The target was the HigA2-like helix-turn-helix domain-containing protein from Pseudomonas.

Target sequence: MSLNQEFESVWDAIEPTAGAASVMKIRYMIMSAMIKKCRAFKVSRSVASKTLNIDILRYDQLLAGDIASFNIDELVELSLRIGLNVHVEVLGA

Starting binder: SEEEEYEEFKKMLTEKIGGDVGNPSKALAKVLREVVKSTPPRGLDLEFYDELQEIKEEFYKMIAEGKSEEAFEYLFRKLFELRREAAKKAAEQ

Modelled complex:
């Protein structure tokens, strides 16, 4: 058994560096939370997109989970507009 | 037919694994990278990566149980289905 060589996340296998994998994990976490929050709202797409200050096409991309289209900078900004608190903790090795 | 497509998919992945068949983690990493590379970008959404992670977890579970051959057949079948679903999503856009 090669359990010690298992990767915890698919991002560790598909991204070329540990840094790129870490970035994708963060983007994934924020976007997942945003989609959950947006779907919990009982408002129209028009109201939601205005709250986020993005057009409807961009809002539909977000709900579709189009992770490649949203970087960390934008995800952090949008998350605050819908009431999410992004807290970052940096730990030593 | 679908079974013929599956057999070609399996052959392609087996060739990508090459000599790493005896190292499940290396084999899995090569296969995941190839599937992502060969999937239309518009199909690479959060659901795709959610399912990819689930496939990885089940594969490792089967390997830990000593079911290596069964694990690889499971892996190839599930990835075939996932890529087909992702391609359908991409075509709808």
């Amino acid at each position: 058994m090669s359990l010690n060589q298992e990767f915890e996340s698919v991002w560790d296998a598909i991204e070329p560096t540990a840094g790129a994998a870490s970035v994708m994990k963060i983007r994934y976490m924020i976007m997942s939370a945003m989609i959950k929050k947006c779907r919990a709202f009982k408002v129209s797409r028009s109201v939601a997109s205005k709250t986020l200050n993005i057009d409807i096409l961009r809002y539909d991309q977000l709900l579709a989970g189009d992770i490649a289209s949203f970087n960390i900078d934008e995800l952090v900004e949008l998350s605050l507009r819908i009431g999410l608190n992004v807290h970052v903790e940096v730990l030593g090795a | 037919s679908e079974e013929e497509e599956y057999e070609e998919f399996k052959k392609m992945l087996t060739e990508k694994i090459g000599g790493d068949v005896g190292n499940p983690s290396k084999a899995l990493a090569k296969v995941l990278r190839e599937v992502v590379k060969s999937t239309p970008p518009r199909g690479l959404d959060l659901e795709f990566y959610d399912e990819l992670q689930e496939i990885k977890e089940e594969f490792y579970k089967m390997i830990a149980e000593g079911k290596s051959e069964e694990a690889f057949e499971y892996l190839f079948r599930k990835l075939f289905e996932l890529r087909r679903e992702a391609a359908k999503k991409a075509a709808e856009q």

All structures and binding effects here were predicted by a model, and none was measured experimentally.

The first mutant of the binder was p.Asp45Glu/p.Lys56Glu/p.Tyr60Phe. Asp45, in a loop, lay against target Gly65. On helix 3, Lys56 hydrogen-bonded to the backbone of target Phe7 and Glu8 and touched Phe7 and Val10, while Tyr60 met target Glu6. Predicted binding was far weaker, and the starting design remained the incumbent. No reliable bound structure emerged, so the loss could not be traced to a particular contact.

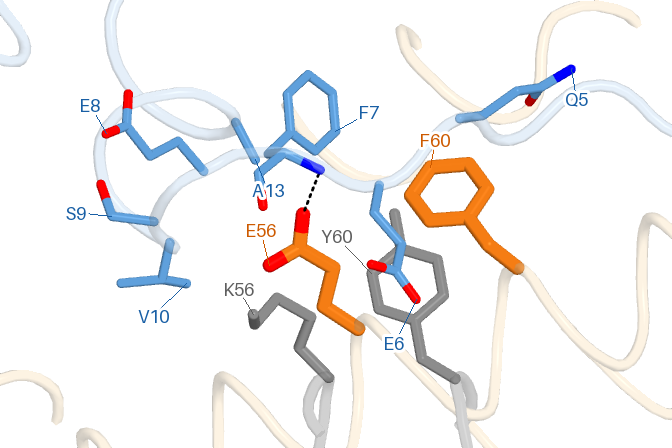
The binder mutations p.Lys56Glu/p.Tyr60Phe, with old side chains in gray, new ones in orange and target residues, including Glu6, Phe7, Glu8 and Val10, in blue. Dashes in these pictures mark polar contacts in a single prediction; a bond that most other predictions lack is treated as absent in the text.

Next came p.Pro41Glu/p.Leu46Val/p.Asp50Thr. Loop residue Pro41 had no lasting target contact. On helix 3, Leu46 sat among target Tyr28, Met31, Ser32, Gly65 and Ile67, and Asp50 both packed against and hydrogen-bonded to target Tyr28. This mutant outperformed the start in silico and became the incumbent. Val46 traded target Ile67 for Ile35 and kept a backbone hydrogen bond to Gly65, Thr50 kept the bond to target Tyr28, and Glu41 made no steady contact. A neutral threonine may have suited this largely nonpolar patch, though this mutant alone could not divide the credit.

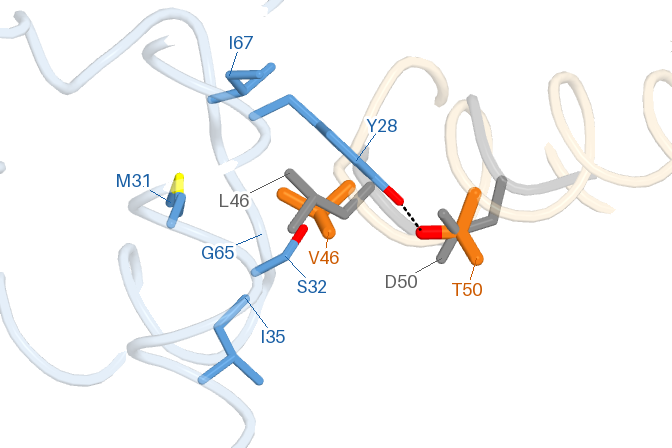
The p.Leu46Val/p.Asp50Thr sites with target Tyr28, Met31, Ser32, Ile35, Gly65 and Ile67.

The mutation p.Lys56Tyr replaced the lysine bonded to the backbone of target Phe7 and Glu8. Its predicted effect was negative. Tyr56 touched target Ser9 and Val10 but lost both hydrogen bonds and the Phe7 contact, suggesting that the rigid ring gave too little in return.

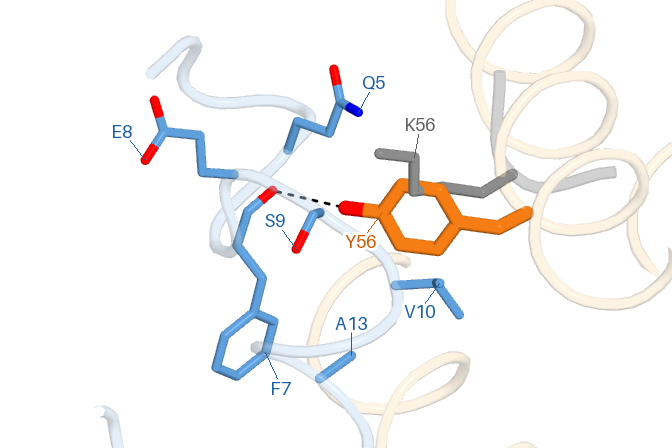
The p.Lys56Tyr site beside target Phe7, Glu8, Ser9 and Val10.

With p.Thr50Asp, the threonine bonded to target Tyr28 reverted to its starting identity. Predicted binding became much weaker. Asp50 still made that bond and also packed against the tyrosine, while binder Tyr49 lost target Met24 and binder Gln53 lost target Trp11. The reversion showed that Thr50 mattered in this background, perhaps because a partly buried carboxylate pays more to shed water than a hydroxyl does.

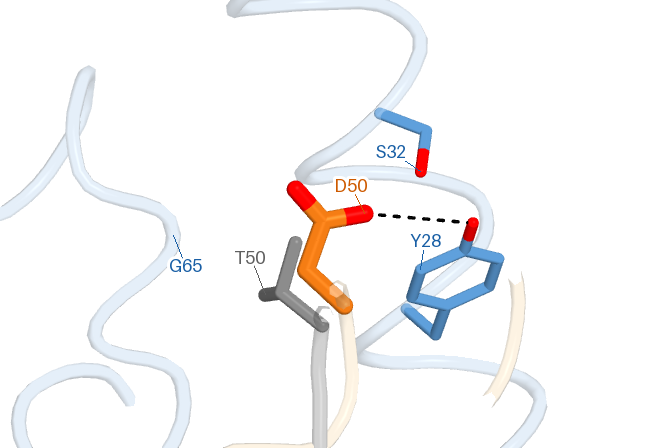
The p.Thr50Asp site near target Tyr28, Ser32 and Gly65, with the old binder superposed on the new pose.

The same threonine, partner to target Tyr28, was changed in p.Thr50Pro. This was predicted to diminish binding sharply, and the binder could not be placed with confidence. Proline has neither a hydroxyl nor a backbone NH, so it probably removed the hydrogen bond and disturbed helix 3 as well.

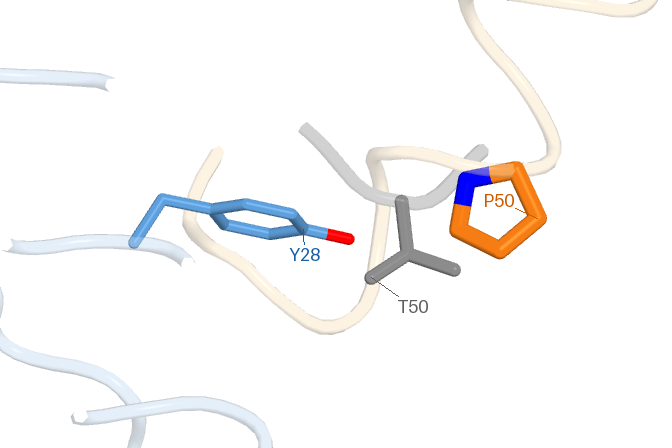
The p.Thr50Pro site and target Tyr28.

In p.Ser25Tyr/p.Leu28Ser/p.Lys56Ile, all the old residues faced the target's N-terminal loop. On helix 2, Ser25 bonded to the backbone of target Gln5 and Leu28 leaned on target Phe7, while Lys56 held the target backbone at Phe7 and Glu8. The mutant underperformed the incumbent in silico. Tyr25 touched target Glu6, Ser28 had no steady partner, and Ile56 reached only target Phe7. Lost hydrogen bonds and lost leucine packing were both plausible causes.

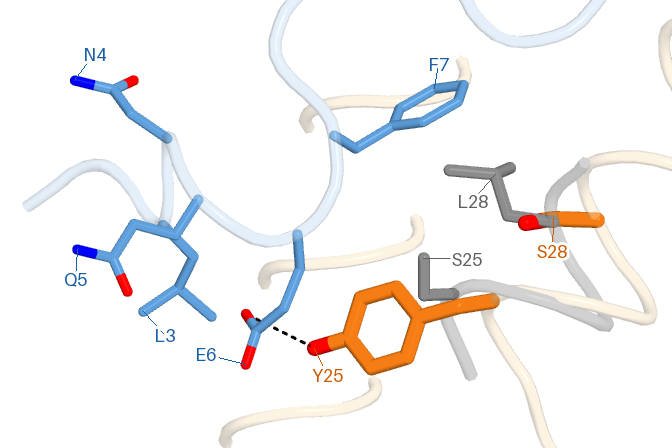
The p.Ser25Tyr/p.Leu28Ser sites along target Leu3 to Phe7.

Then p.Val46Ile added a carbon to the valine nestled against target Tyr28, Met31, Ser32, Ile35 and Gly65. Predicted binding was essentially unchanged, and valine stayed. Ile46 exchanged target Ser32 for Ile67 and preserved the backbone bond to Gly65, so the site seemed to accept either branched aliphatic residue.

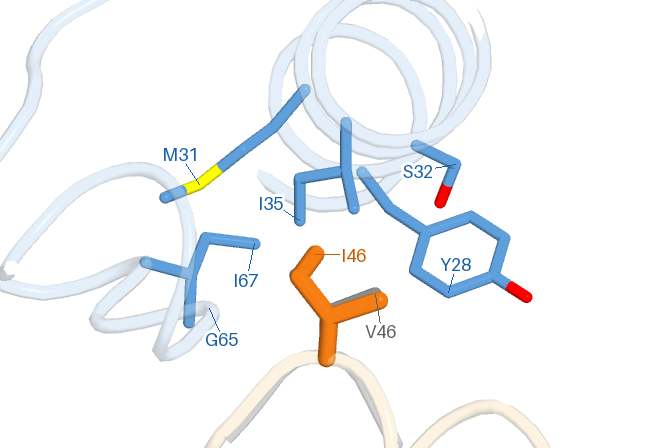
The p.Val46Ile site among target Tyr28, Met31, Ser32, Ile35, Gly65 and Ile67.

The mutant p.Val21Ala/p.Asp45Thr/p.Ala64Lys altered two loop positions and Ala64 on helix 3. Of these, only Asp45 had a steady partner, target Gly65. The predicted effect was positive, and all three mutations were carried forward. Lys64 formed a salt bridge with target Glu6, Thr45 still rested on target Gly65, and Ala21 made no lasting contact. The new charge pair was the most visible explanation, but it was not tested alone.

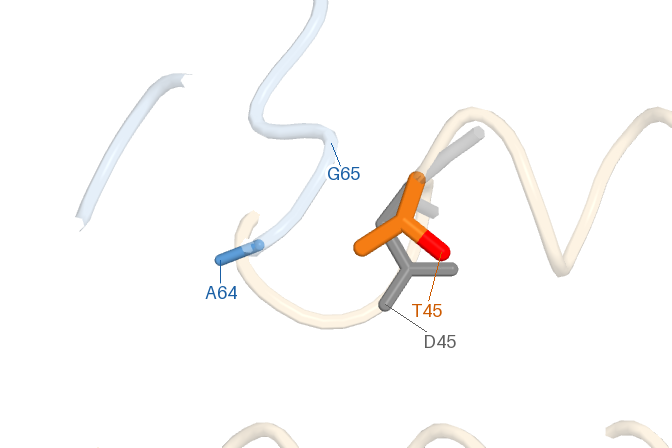
The p.Asp45Thr site next to target Ala64 and Gly65.

For p.Leu32Phe/p.Val46Trp/p.Lys64Arg, the old contacts were Leu32, on helix 2, against target Val10, Val46 in the patch around target Met31, and Lys64 paired with target Glu6. Predicted binding was weaker. Yet Phe32 added target Phe7, Trp46 added a hydrogen bond to target Ser32, and Arg64 kept the salt bridge, although binder Ala29 lost target Phe7. The contacts did not readily explain the result; the larger rings may have crowded the interface.

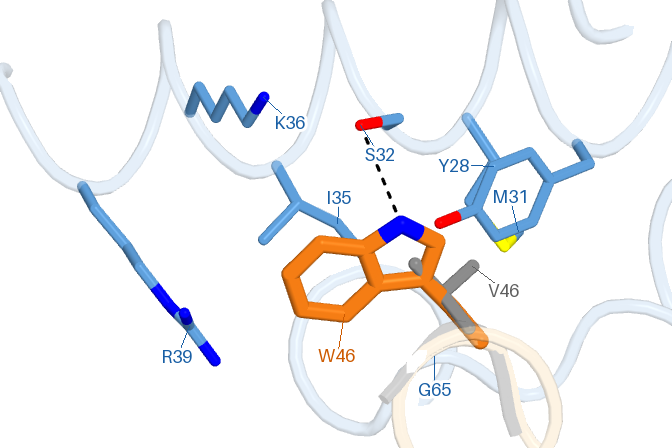
The p.Val46Trp site with surrounding target residues, including Tyr28, Met31, Ser32, Ile35 and Gly65.

In p.Lys56Met, the outgoing lysine touched target Val10 and still bonded to the backbone of Phe7 and Glu8. The mutation was predicted to boost binding and entered the incumbent. Met56 gave up those bonds but lay along target Phe7, Glu8, Ser9 and Val10. Binder Ser25 also gained target Phe7, binder Arg33 gained target Ile14, and binder Leu32 moved from target Val10 to Ile14. A flexible, uncharged chain probably followed this stretch better than tyrosine or isoleucine, without the cost of burying lysine's charge.

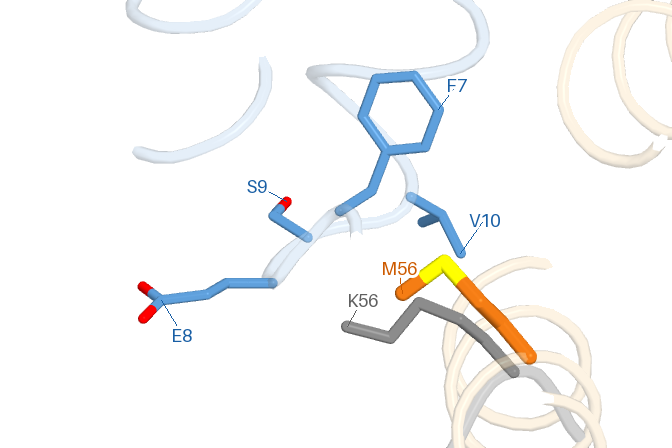
The p.Lys56Met site against target Phe7 to Val10.

That methionine, spanning target Phe7 to Val10, was replaced in p.Met56Glu. The mutant underperformed in silico. Glu56 retained only target Ser9 and Val10, the binder shifted, and its Ser25 and Ala29 lost their hold on the target's N-terminal loop. Glutamate is similar in length to methionine, so its charge was the likely problem beside a phenylalanine flanked by acidic residues.

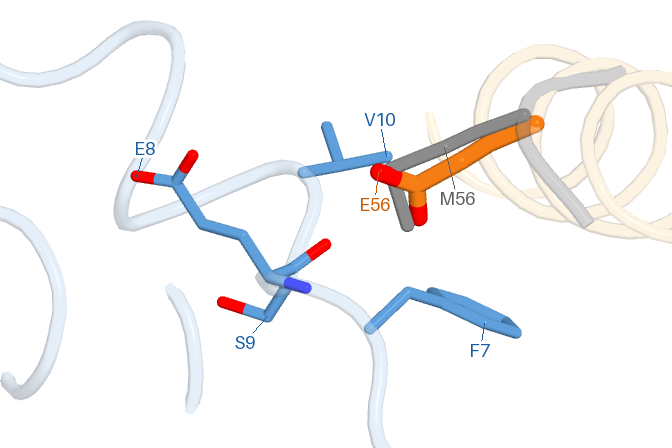
The p.Met56Glu site with target Phe7, Glu8, Ser9 and Val10.

Helix 2 carried all of p.Ser25Asp/p.Leu32Val/p.Arg33Glu. Ser25 had engaged target Gln5 and Phe7, Leu32 and Arg33 had both touched target Ile14, and Arg33 had bonded to the backbone of target Ala13. The predicted effect was strongly negative. Asp25 bonded to the backbone of target Glu6 but sat near its negative charge. Val32 still reached target Ile14, whereas Glu33 only grazed it and lost the Ala13 bond. Charge repulsion and the missing arginine may both have contributed.

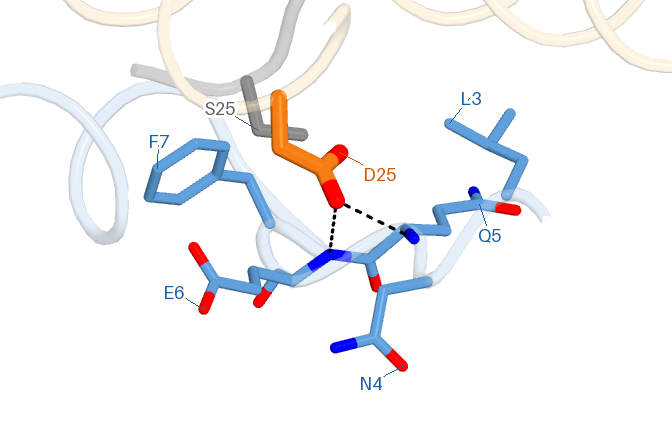
The p.Ser25Asp site near target Gln5, Glu6 and Phe7.

With p.Leu52Trp, a helix 3 leucine resting on target Val10 became a large aromatic residue. Binding was predicted to be weaker. Trp52 touched both target Val10 and Ile14, while binder Tyr49 lost its own contact with that isoleucine. The ring may simply have displaced a well-placed neighbor.

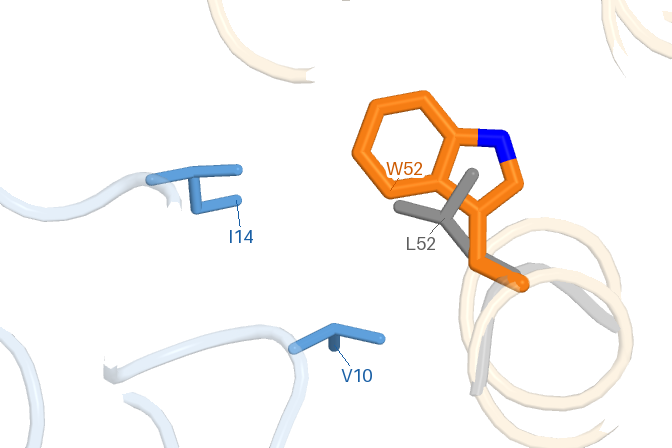
The p.Leu52Trp site with target Val10 and Ile14.

Before p.Lys26Tyr/p.Glu41Arg/p.Tyr60Gly, Lys26 on helix 2 had no steady partner, Glu41 brushed target Ala68, and Tyr60 covered target Glu6 and Phe7 while bonding to the latter's backbone. The combination was predicted to diminish binding. Tyr26 and Arg41 offered little or no contact, and Gly60 scarcely reached target Leu3. Binder Ser25 lost its contacts too, and binder Lys64 its salt bridge. Removing the Tyr60 ring plausibly loosened the whole grip on this loop, though that mutation was not isolated.

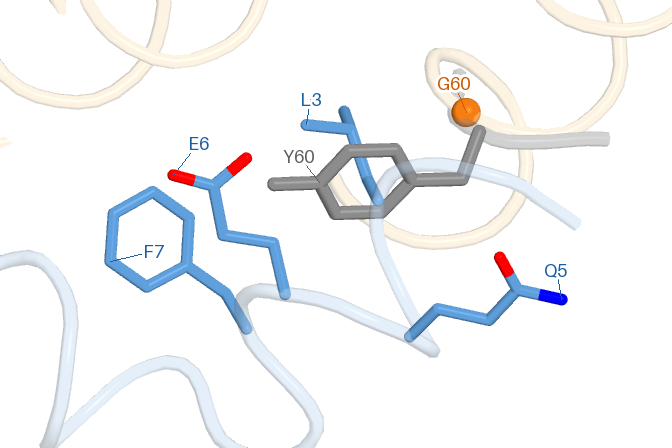
The p.Tyr60Gly site with target Leu3, Gln5, Glu6 and Phe7.

The mutant p.Lys26Ala/p.Arg33Asp/p.Gln53Arg changed the unengaged Lys26 and two residues that hydrogen-bonded to the target backbone: Arg33 at target Ala13, and Gln53, on helix 3, at target Glu8 and Val10. It underperformed by a wide margin in silico. Ala26 stayed out of contact, Asp33 only skimmed target Ile14, and Arg53 bonded to target Tyr28 instead. Binder Leu32 and Tyr49 also came away from target Ile14. The new bond apparently could not replace the lost backbone bonds and packing.

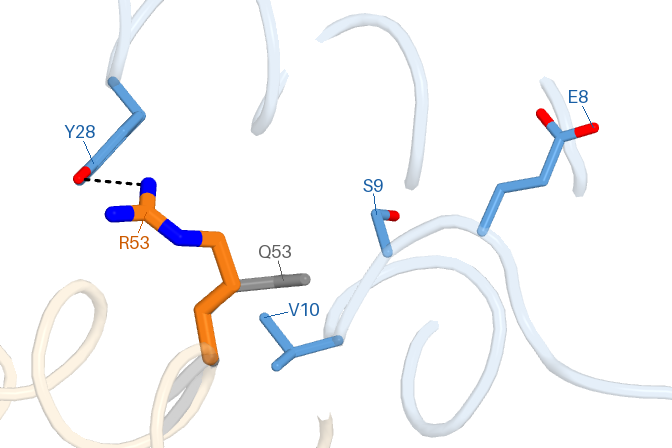
The p.Gln53Arg site with target Glu8, Ser9, Val10 and Tyr28.

In p.Leu32Val/p.Glu41Arg/p.Lys64Phe, Leu32 had packed against target Ile14, Glu41 had lightly met target Ala68, and Lys64 had paired with target Glu6. Predicted binding was far weaker. Val32 made only marginal contact with target Val10 and Ile14, Arg41 had no steady partner, and Phe64 just grazed target Asn4. Losing the salt bridge while thinning the hydrophobic packing was a likely cause.

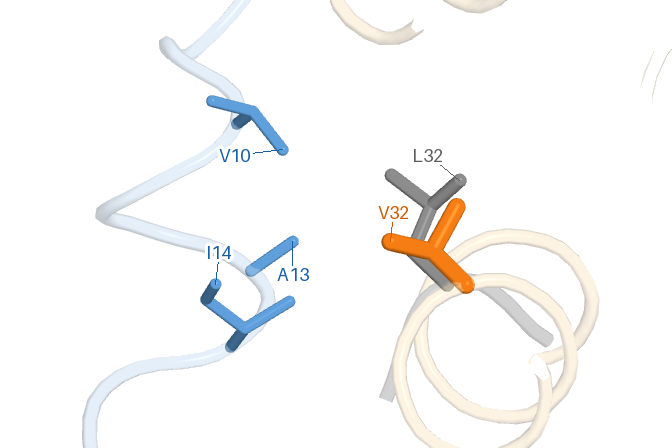
The p.Leu32Val site near target Val10, Ala13 and Ile14.

The mutations p.Ala29Val/p.Val46Gly/p.Tyr60Gln affected Ala29, on helix 2 against target Phe7, Val46 in the patch around target Met31, and Tyr60 over target Glu6 and Phe7. Together they were predicted to diminish binding greatly. Val29 kept its contact, and Gln60 touched target Leu3 and Glu6 and retained the Phe7 backbone bond. Gly46, however, hardly reached target Tyr28 and Gly65 and lost its backbone bond. Vacating that patch was probably costly, although the other mutations may have shared the blame.

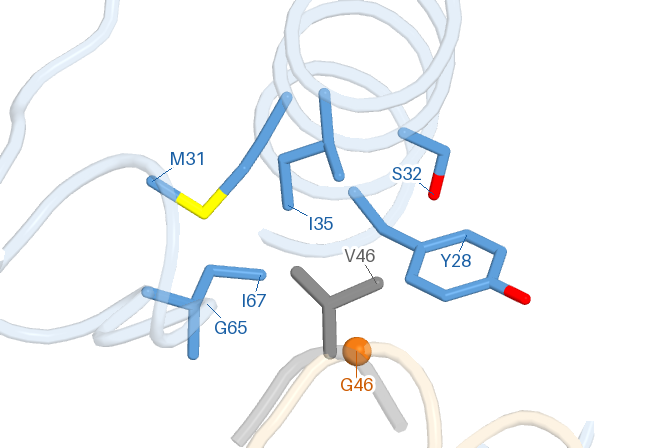
The p.Val46Gly site facing target Tyr28, Met31, Ser32, Ile35, Gly65 and Ile67.

The best design overall was the incumbent carrying p.Val21Ala/p.Pro41Glu/p.Asp45Thr/p.Leu46Val/p.Asp50Thr/p.Lys56Met/p.Ala64Lys. It far outperformed the start in silico, and its interface was modelled with confidence.

Final binder: SEEEEYEEFKKMLTEKIGGDAGNPSKALAKVLREVVKSTPERGLTVEFYTELQEIMEEFYKMIKEGKSEEAFEYLFRKLFELRREAAKKAAEQ

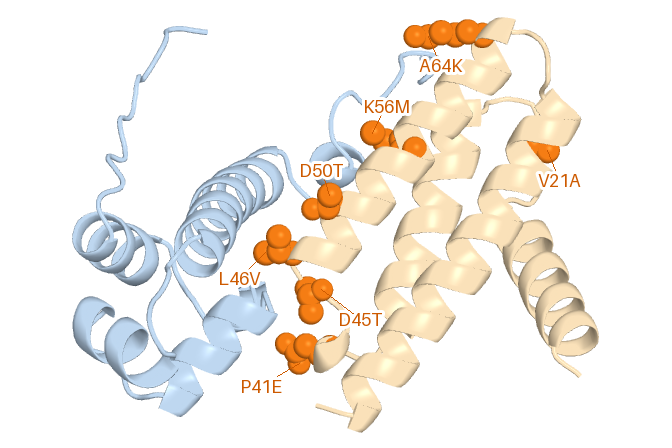
The final complex, with the target in pale blue, the binder in pale orange and side chains that differ from the start as orange spheres.

Taken together, the predictions favored a binder that held two areas of this target. At the patch formed by target Tyr28, Met31, Ser32, Ile35 and Gly65, they favored valine or isoleucine at binder position 46, with its backbone bonded to target Gly65, and a small neutral hydrogen-bonding residue, threonine, at position 50. Binder Tyr49, which was never varied, linked this patch to target Trp11 and Ile14.

Along target Gln5 to Ile14, they favored flexible, nonpolar methionine at binder position 56 and leucine over tryptophan at 52. Less directly, since the evidence came from combined mutations, they supported binder Ser25, Arg33 and Gln53 as partners for the target backbone, Leu32 and Tyr60 for packing, and a positive residue at 64 opposite target Glu6. They disfavored acidic residues at binder positions 50 and 56, proline at 50, and bulky rings at 52 and 56. Combinations with acidic residues at 25 or 33, large aromatics at 32 and 46, or glycine at 46 or 60 also underperformed in silico.